# Mutating a Helical Minibinder Against a DUF2853 Domain-Containing Protein

The target is a bacterial DUF2853 domain-containing protein, and the binder is a minibinder of 77 residues. Every structure and every effect on binding described here is computed by a structural model; they are likely, but none has been tested by experiment.

Target sequence: MSKFDEKVAAYKANMEKLGIAYDADKLVICTKACGPSIYNKDGETVSGSDQTELDRVKNNYLIKKLGLTESDDLDGIINHAIETMGKSNRNKYRAIFYYICSEKVGKFPA

Starting binder, the first parent sequence: NEAEYFSAEDFEEEIRYIRRRRRQVRRTLRRMAREGVDSGEEEEELRELEELLVQLEESLAYIIRLYRELRAMLAQQ

Structure prediction before any mutation:
């Protein structure tokens, strides 16, 4: 089993713990969109209170990968993901954060 | 096989991000030193970032070698 497959398995388990229904193929797409940051403890998570981390989600995922613009409610999408995963959740995995954002707007990367 | 999932560009982007984080931690350490504040946690974070950069740079070098080898094989067709 590859390191990538191990990460996807861990993220599936976390989605199930959170009680969030998900499409496995779409979760794989979101995991790929994170890049090799998934192999770094700090890089694989998003702090909901760290604006630098939220700006990275906004710029690198919402704008760059999903093609959203300032006319979209980017902050609202990000706040939705924070609320869905739980404000006090210290293990907000980036792949799952991306997934929740994508389901909110109905767009996934190609 | 990580090359199946991530490109050299993906690793270059991550390296740039981690280098930016390292600069931020170094600035924080300099401020804490001036203020005389205990910085043990930040020193450990810096070590972790430096170790991660070594690993990412090695992964990038490996992917670049594989790409060069594939090009050489295809040129011999």
């Amino acid at each position: 089993m590859s390191k990538f497959d191990e990460k996807v398995a861990a993220y599936k388990a976390n989605m199930e713990k959170l009680g969030i229904a998900y499409d496995a193929d779409k979760l794989v797409i979101c995991t790929k969109a994170c890049g090799p940051s998934i192999y770094n403890k700090d890089g694989e998570t998003v702090s909901g209170s760290d604006q630098t981390e939220l700006d990275r989600v906004k710029n690198n995922y919402l704008i760059k990968k999903l093609g959203l613009t300032e006319s979209d409610d980017l902050d609202g999408i990000i706040n939705h993901a924070i609320e869905t995963m739980g404000k006090s959740n210290r293990n907000k995995y980036r792949a799952i954060f991306y997934y929740i954002c994508s389901e909110k707007v109905g767009k996934f990367p190609a | 096989n990580e090359a199946e999932y991530f490109s050299a560009e993906d690793f270059e982007e991550e390296i740039r991000y981690i280098r930016r984080r390292r600069r931020q931690v170094r600035r924080t350490l300099r401020r804490m030193a001036r203020e005389g504040v205990d910085s043990g946690e930040e020193e450990e974070e810096l070590r972790e970032l430096e170790e991660l950069l070594v690993q990412l740079e090695e992964s990038l070098a490996y992917i670049i070698r594989l790409y060069r080898e594939l090009r050489a094989m295809l040129a011999q067709q």

## E2->F, F6->L and E14->Q

The first variant carries E2->F and F6->L in the binder's N-terminal loop and E14->Q in helix 1. It is predicted to diminish binding greatly, so the parent sequence stays as it was. In the parent, E2 hydrogen-bonds to the target's Y39, F6 sits among target residues F4, K32, G35, P36, I38 and Y39, and E14 rests on P36 and S37 while forming a salt bridge with R56. The model finds no trustworthy placement for the variant, so its new contacts cannot be read. One plausible contributor is F6->L, which gives up an aromatic ring in the most enclosed spot of the interface, but the three mutations are not separated.

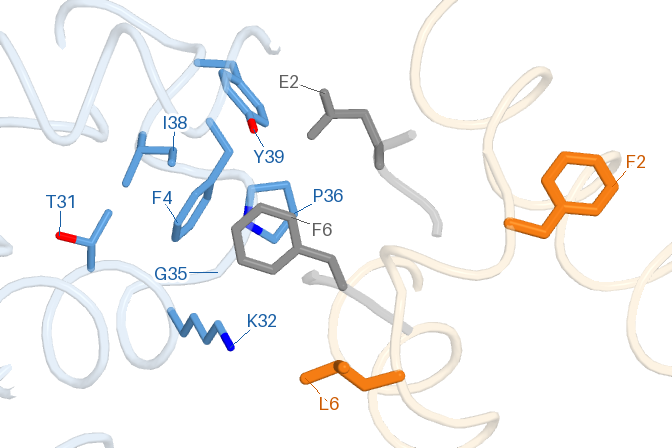
Close-up of E2->F and F6->L, with the variant laid onto the earlier design's pose, the old side chains in gray, the new ones in orange and target residues including F4, K32, P36 and Y39 in blue. These views use one predicted model apiece and draw its polar contacts as dashes; the text counts only contacts that most of the models share.

## Y5->K, D10->E and Q24->E

Here Y5->K changes the loop, while D10->E and Q24->E fall in helix 1. Predicted affinity falls, and the variant is set aside. The parent's Y5 lies against F4 and K32 of the target, D10 only grazes P36, and Q24 has no lasting contact with the target. The new side chains cannot be placed reliably. The likeliest source of trouble is Y5->K, since it swaps an aromatic ring for a positive charge close to the target's own positive K32.

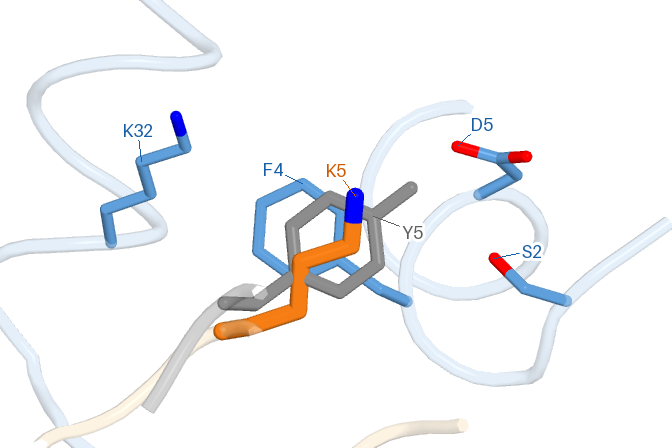
Close-up of Y5->K, with target residues S2, F4, D5 and K32.

## E2->D, Y5->F and E14->Q

This variant combines two loop mutations, E2->D and Y5->F, with E14->Q in helix 1. It ranks lower than the parent sequence, which is kept. E2->D preserves the negative charge but shortens the side chain, Y5->F keeps the ring but drops the hydroxyl, and E14->Q keeps the length but loses the charge. Each is a modest change on paper, yet the model is not sure how the variant docks. Perhaps the neutral Q14 matters, because it can no longer form the salt bridge that E14 makes with the target's R56.

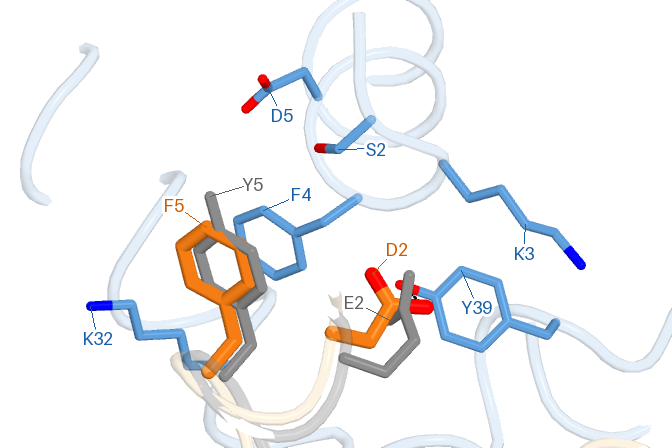
Close-up of E2->D and Y5->F, with target residues including K3, F4, K32 and Y39.

## Y5->W, F11->D and L56->I

Y5->W enlarges a loop side chain, F11->D alters helix 1, and L56->I alters helix 2. Together they are predicted to be very harmful, and none is carried forward. In the parent sequence, both F11 and L56 pack against the target's P36, from different helices. No dependable pose emerges for the variant. F11->D offers a reasonable explanation: it puts a small, charged group where a hydrophobic ring had covered a proline. The effects of the larger W5 and the reshaped I56 cannot be told apart from it.

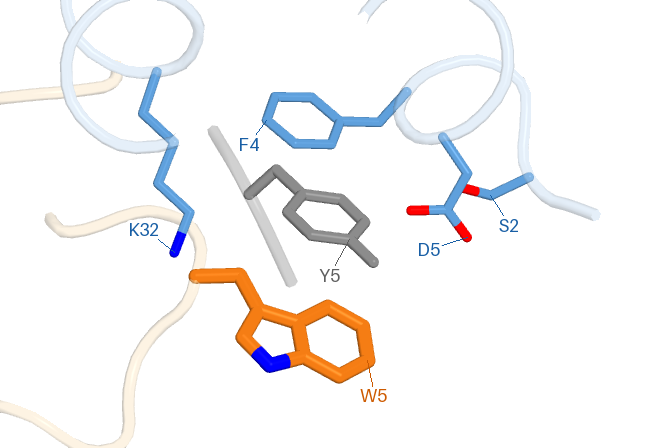
Close-up of Y5->W, with the variant laid onto the earlier design's pose and target residues S2, F4, D5 and K32.

## F11->Y, Y17->R and E57->R

The next variant has F11->Y and Y17->R in helix 1 and E57->R in helix 2. Predicted affinity rises, and all three mutations enter the new parent sequence. Y11 still packs on the target's P36, as F11 did. Y17 had hydrogen-bonded to E53 and lain against R56; R17 keeps the R56 contact, even though the two positive charges sit close together. Residue 57 has no lasting contact before or after. Elsewhere, E2 now hydrogen-bonds to the backbone of K3 but no longer packs on Y39, and E14 trades its salt bridge with R56 for a hydrogen bond to N40. E48 also moves away from the target's D42, which may ease a clash of negative charges. The gain belongs to the group, as nothing here isolates one mutation.

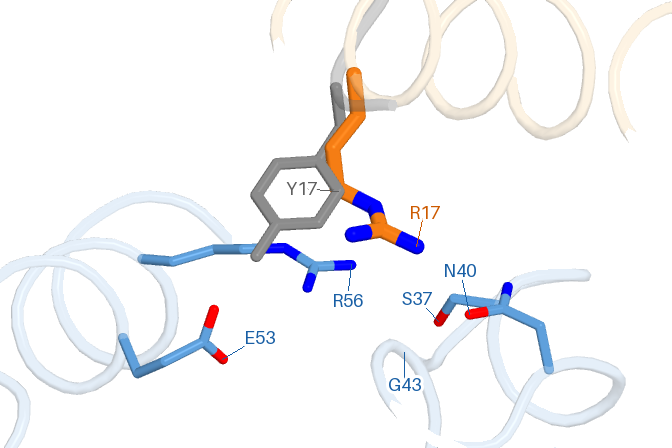
Close-up of Y17->R, with target residues S37, N40, G43, E53 and R56.

## Y5->F, E9->N and E14->K

From the new parent sequence, this variant takes Y5->F in the loop and E9->N and E14->K in helix 1. It is expected to hurt binding badly, so the parent stands. Y5 now touches only F4 of the target, E9 merely brushes K64, and E14 holds P36, S37 and N40. The variant's own contacts remain unresolved. E14->K reverses a charge in a region that includes the target's positive R56, and repulsion there may contribute.

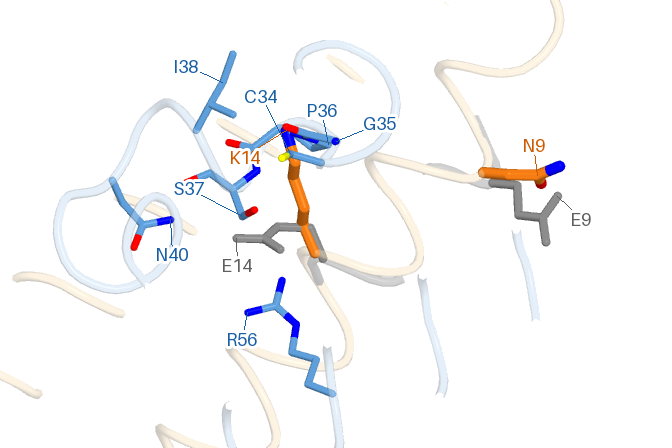
Close-up of E9->N and E14->K, with the variant laid onto the earlier design's pose and target residues including P36, S37, N40 and R56.

## Y5->F, F6->W and E14->D

Y5->F appears again, now with F6->W beside it in the loop and E14->D in helix 1. The variant ranks much lower than the parent sequence and is dropped. W6 remains aromatic and D14 remains negative, so the general character of both positions survives while their size changes. The model cannot settle on a pose. A cautious reading is that W is too bulky for the place F6 fills among F4, K32, G35, P36, I38 and Y39, though the shorter D14 could equally be involved.

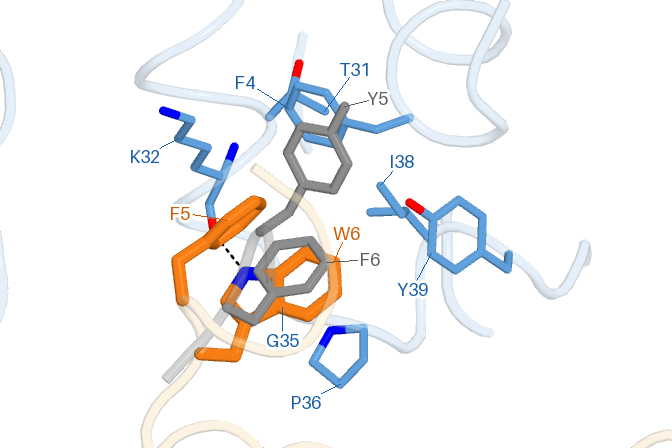
Close-up of Y5->F and F6->W, with target residues including F4, K32, P36 and Y39.

## N1->S, T28->R and E50->K

These mutations lie at the start of the loop (N1->S), in helix 1 (T28->R) and in helix 2 (E50->K). They are predicted to boost binding greatly, and all three join the parent sequence. None of these positions has a steady contact with the target, before or after, so direct contacts do not explain the gain. The surrounding interface does shift: I18 now packs on the target's N40, L52 moves from N40 to D42, and S59 hydrogen-bonds to the backbone of Y39. E45 no longer sits near D42, where two negative charges had been close. T28->R and E50->K both make the binder more positive, which may help indirectly, but that remains a guess.

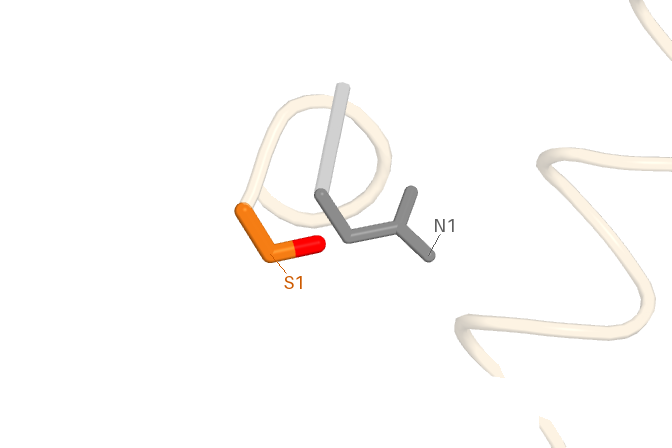
Close-up of N1->S, which has no target residue close enough to be drawn.

## F6->K, Y11->E and R17->H

F6->K changes the loop, and Y11->E and R17->H change helix 1. Predicted affinity falls steeply, leaving the parent sequence in place. Two aromatic side chains that cover hydrophobic parts of the target become charged, and R17, which packs on R56 and lies near R94, becomes a smaller ring. No reliable arrangement is found. The F6->K mutation is probably costly, because a charged chain is a poor replacement for a ring surrounded by F4, P36, I38 and Y39.

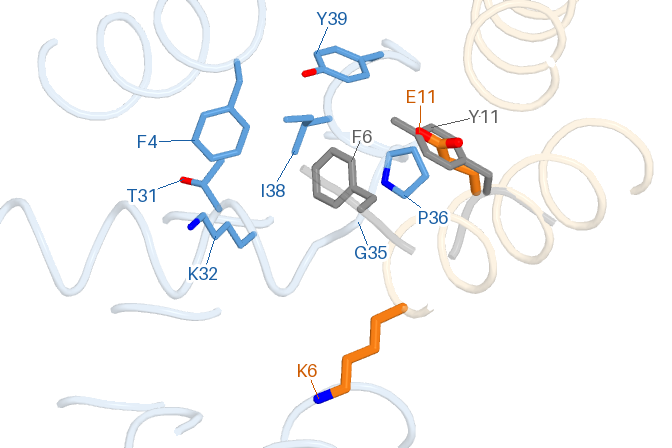
Close-up of F6->K and Y11->E, with the variant laid onto the earlier design's pose and target residues including F4, P36, I38 and Y39.

## Y11->K, R17->E and Q55->M

This variant pairs Y11->K and R17->E in helix 1 with Q55->M in helix 2. It is predicted to be very harmful, and the parent sequence is retained. The result is instructive, because R17->E places a negative charge near the target's R56 and R94, which simple charge matching would favor. Any such benefit does not show in the combined outcome. Y11->K may outweigh it by removing the ring that packs on P36, while Q55 has only a faint contact with K41 to lose. The pose is too uncertain to decide.

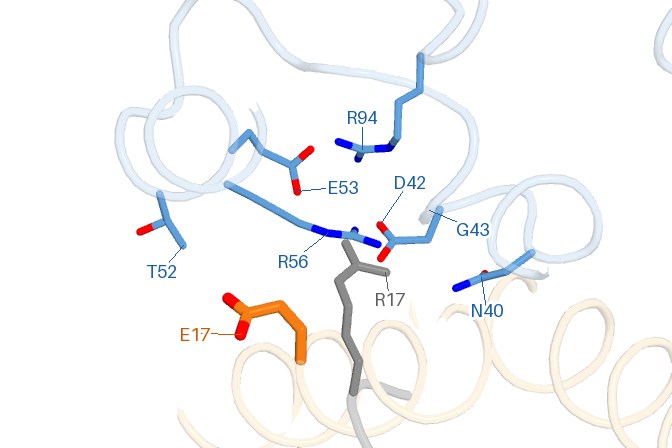
Close-up of R17->E, with the variant laid onto the earlier design's pose and target residues including D42, E53, R56 and R94.

## R17->Q, L52->H and L66->M

R17->Q lies in helix 1, and L52->H and L66->M lie in helix 2. The set is expected to hurt binding severely, so it goes no further. This time the contacts can be read. Q17 hydrogen-bonds to the target's R56, and H52 packs on N40 instead of D42, but M66 loses the parent's contact with Y39. Hydrogen bonds from E14 to N40 and from S59 to the backbone of Y39 also disappear, as does the packing of I18 on N40. The new bond at Q17 probably cannot repay these wider losses.

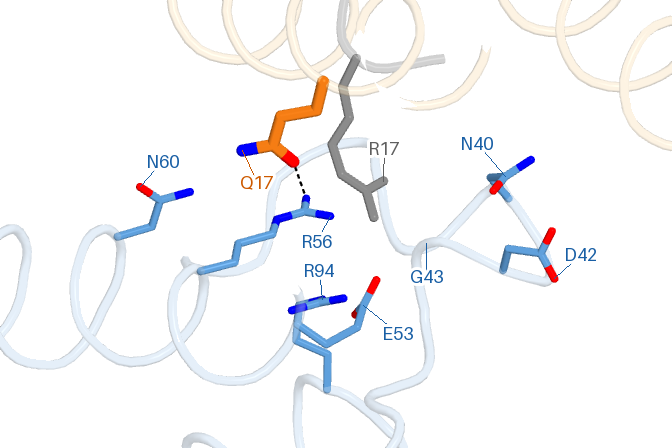
Close-up of R17->Q, with target residues including N40, D42, R56 and R94.

## E2->L, F6->Y and D10->Y

E2->L and F6->Y alter the loop, and D10->Y alters helix 1. The variant ranks far lower than the parent sequence, which remains unchanged. At first sight the interface looks richer: Y6 keeps every neighbor of F6 and adds hydrogen bonds to the backbone of T31 and G35, and Y10 stays on P36 while bonding to K65. L2, however, has no steady contact. E2 had hydrogen-bonded to Y39 and to the backbone of K3 and F4, and the hydrocarbon side chain of L cannot form such bonds. That loss is a likely contributor, though it may not account for so large a drop.

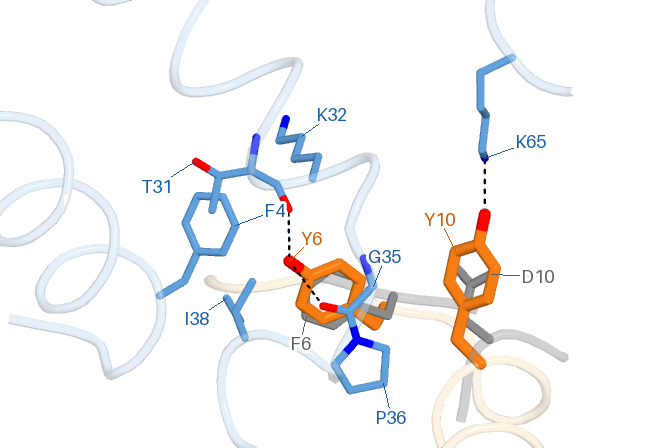
Close-up of F6->Y and D10->Y, with target residues including F4, K32, P36 and K65.

## D10->G, E14->N and Y62->D

D10->G and E14->N sit in helix 1, and Y62->D sits in helix 2. Binding is predicted to weaken greatly, and the mutations are discarded. The parent's D10 packs on P36, E14 reaches P36, S37 and N40, and Y62 lies against K3 and Y39 of the target. The model gives no firm pose for their replacements. Y62->D is a probable weakness, since a short, charged side chain cannot supply the aromatic surface that had faced Y39.

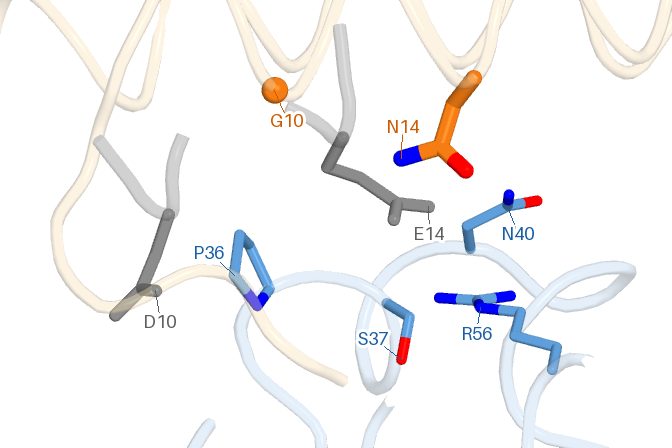
Close-up of D10->G and E14->N, with the variant laid onto the earlier design's pose and target residues P36, S37, N40 and R56.

## D10->V, E14->T and I63->H

D10->V and E14->T both remove a negative charge from helix 1, and I63->H puts a polar ring into helix 2. Predicted affinity falls sharply; the parent sequence holds. I63 had packed on the target's P36 and Y39, a setting that suits a hydrophobic side chain. H is more polar, which may make it a poor substitute there. How the new residues meet the target is unclear, and the changes at D10 and E14 could also contribute.

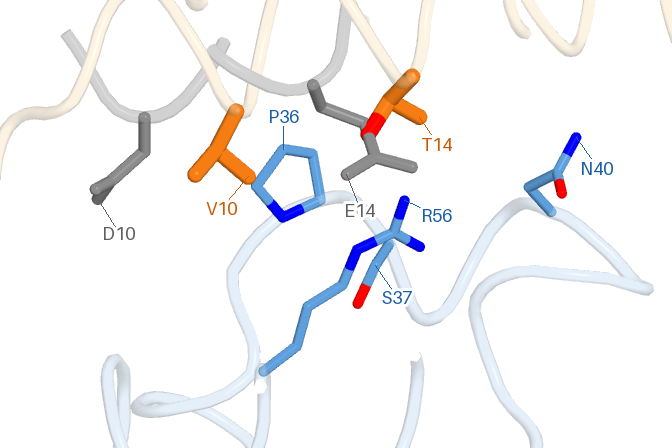
Close-up of D10->V and E14->T, with target residues P36, S37, N40 and R56.

## D10->S, L56->F and L66->M

This variant joins D10->S in helix 1 to L56->F and L66->M in helix 2. It is predicted to be strongly harmful, and the parent sequence is kept. S10 makes only slight contact with G35 and P36, and M66 again loses Y39. F56 leaves D42 for P36 and Y39, a seemingly favorable hydrophobic setting. Around it, R17 exchanges its packing on R56 for a salt bridge with D42, R21 loses its own salt bridge with D42, and I18 comes away from N40. The larger F56 may force some of this rearrangement.

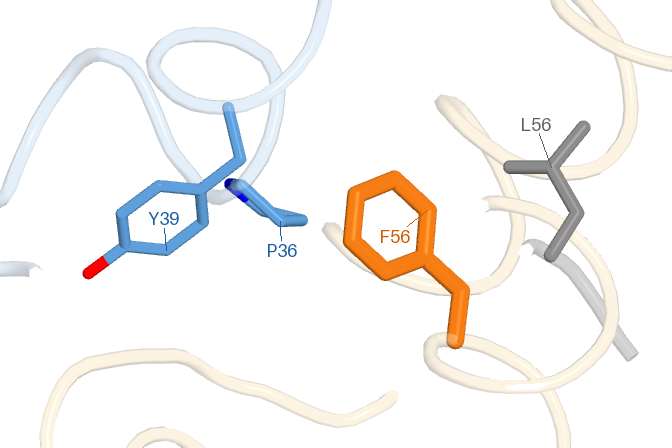
Close-up of L56->F, with the old binder laid onto the new pose and target residues P36 and Y39.

## R17->Y, L52->F and L56->F

R17->Y restores the starting residue in helix 1, while L52->F and L56->F enlarge two side chains in helix 2. The combination is expected to hurt binding greatly, and it is not adopted. Y17 recovers its hydrogen bond to E53 and still packs on R56. F52 lies on N40 and K41, and F56 on Y39 and N40, so both leave D42. E2 loses its packing on K3 and its hydrogen bond to the backbone of F4, and I18 loses N40. Two larger rings in helix 2 may shift the binder enough to disturb these distant contacts.

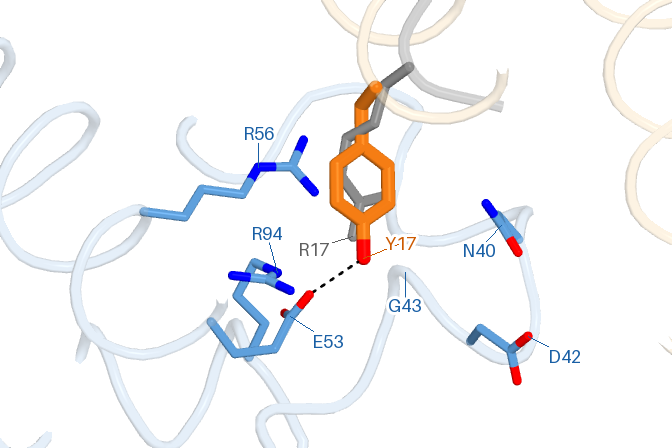
Close-up of R17->Y, with target residues including D42, E53, R56 and R94.

## The final design

The best design overall is the parent sequence that carries F11->Y, Y17->R, E57->R, N1->S, T28->R and E50->K. It is predicted to bind far better than the starting binder.

Final binder sequence: SEAEYFSAEDYEEEIRRIRRRRRQVRRRLRRMAREGVDSGEEEEELRELKELLVQLRESLAYIIRLYRELRAMLAQQ

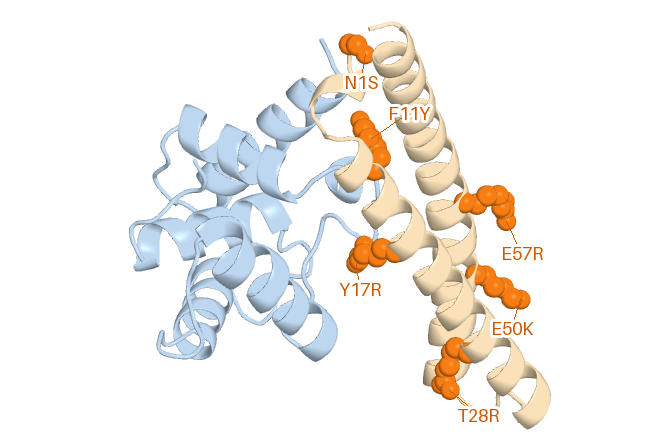
The whole final complex, with the target in pale blue, the binder in pale orange and the side chains that differ from the start shown as orange spheres.

## What this target wants from a binder

The predictions favor a hydrophobic core around the target's F4, P36, I38 and Y39. F6 is its center: L, W, K and Y all appear there only in weaker variants, even though Y keeps the same neighbors. Y11, Y62, I63 and L66 extend this surface, and charged or polar replacements at the first three accompany large losses. L52 and L56 are best left as L on present evidence, since larger rings there coincide with a shifted interface.

Around this core, the predictions favor polar side chains with the right reach. E2 bonds to Y39 and to the backbone of K3 and F4, E14 bonds to N40, and R21 pairs with D42. No replacement tried at E2 or E14 appears in an improved variant. R17 is retained despite its positive neighbors R56 and R94, so charge matching alone is a poor guide at that position.

Positions away from the contacts also deserve attention, as N1->S, T28->R and E50->K show when taken together. What to avoid is charge in the hydrophobic core, extra bulk at F6, and trust in a new hydrogen bond when older contacts are lost. Because mutations were always tested in groups, these lessons describe combinations more surely than single residues.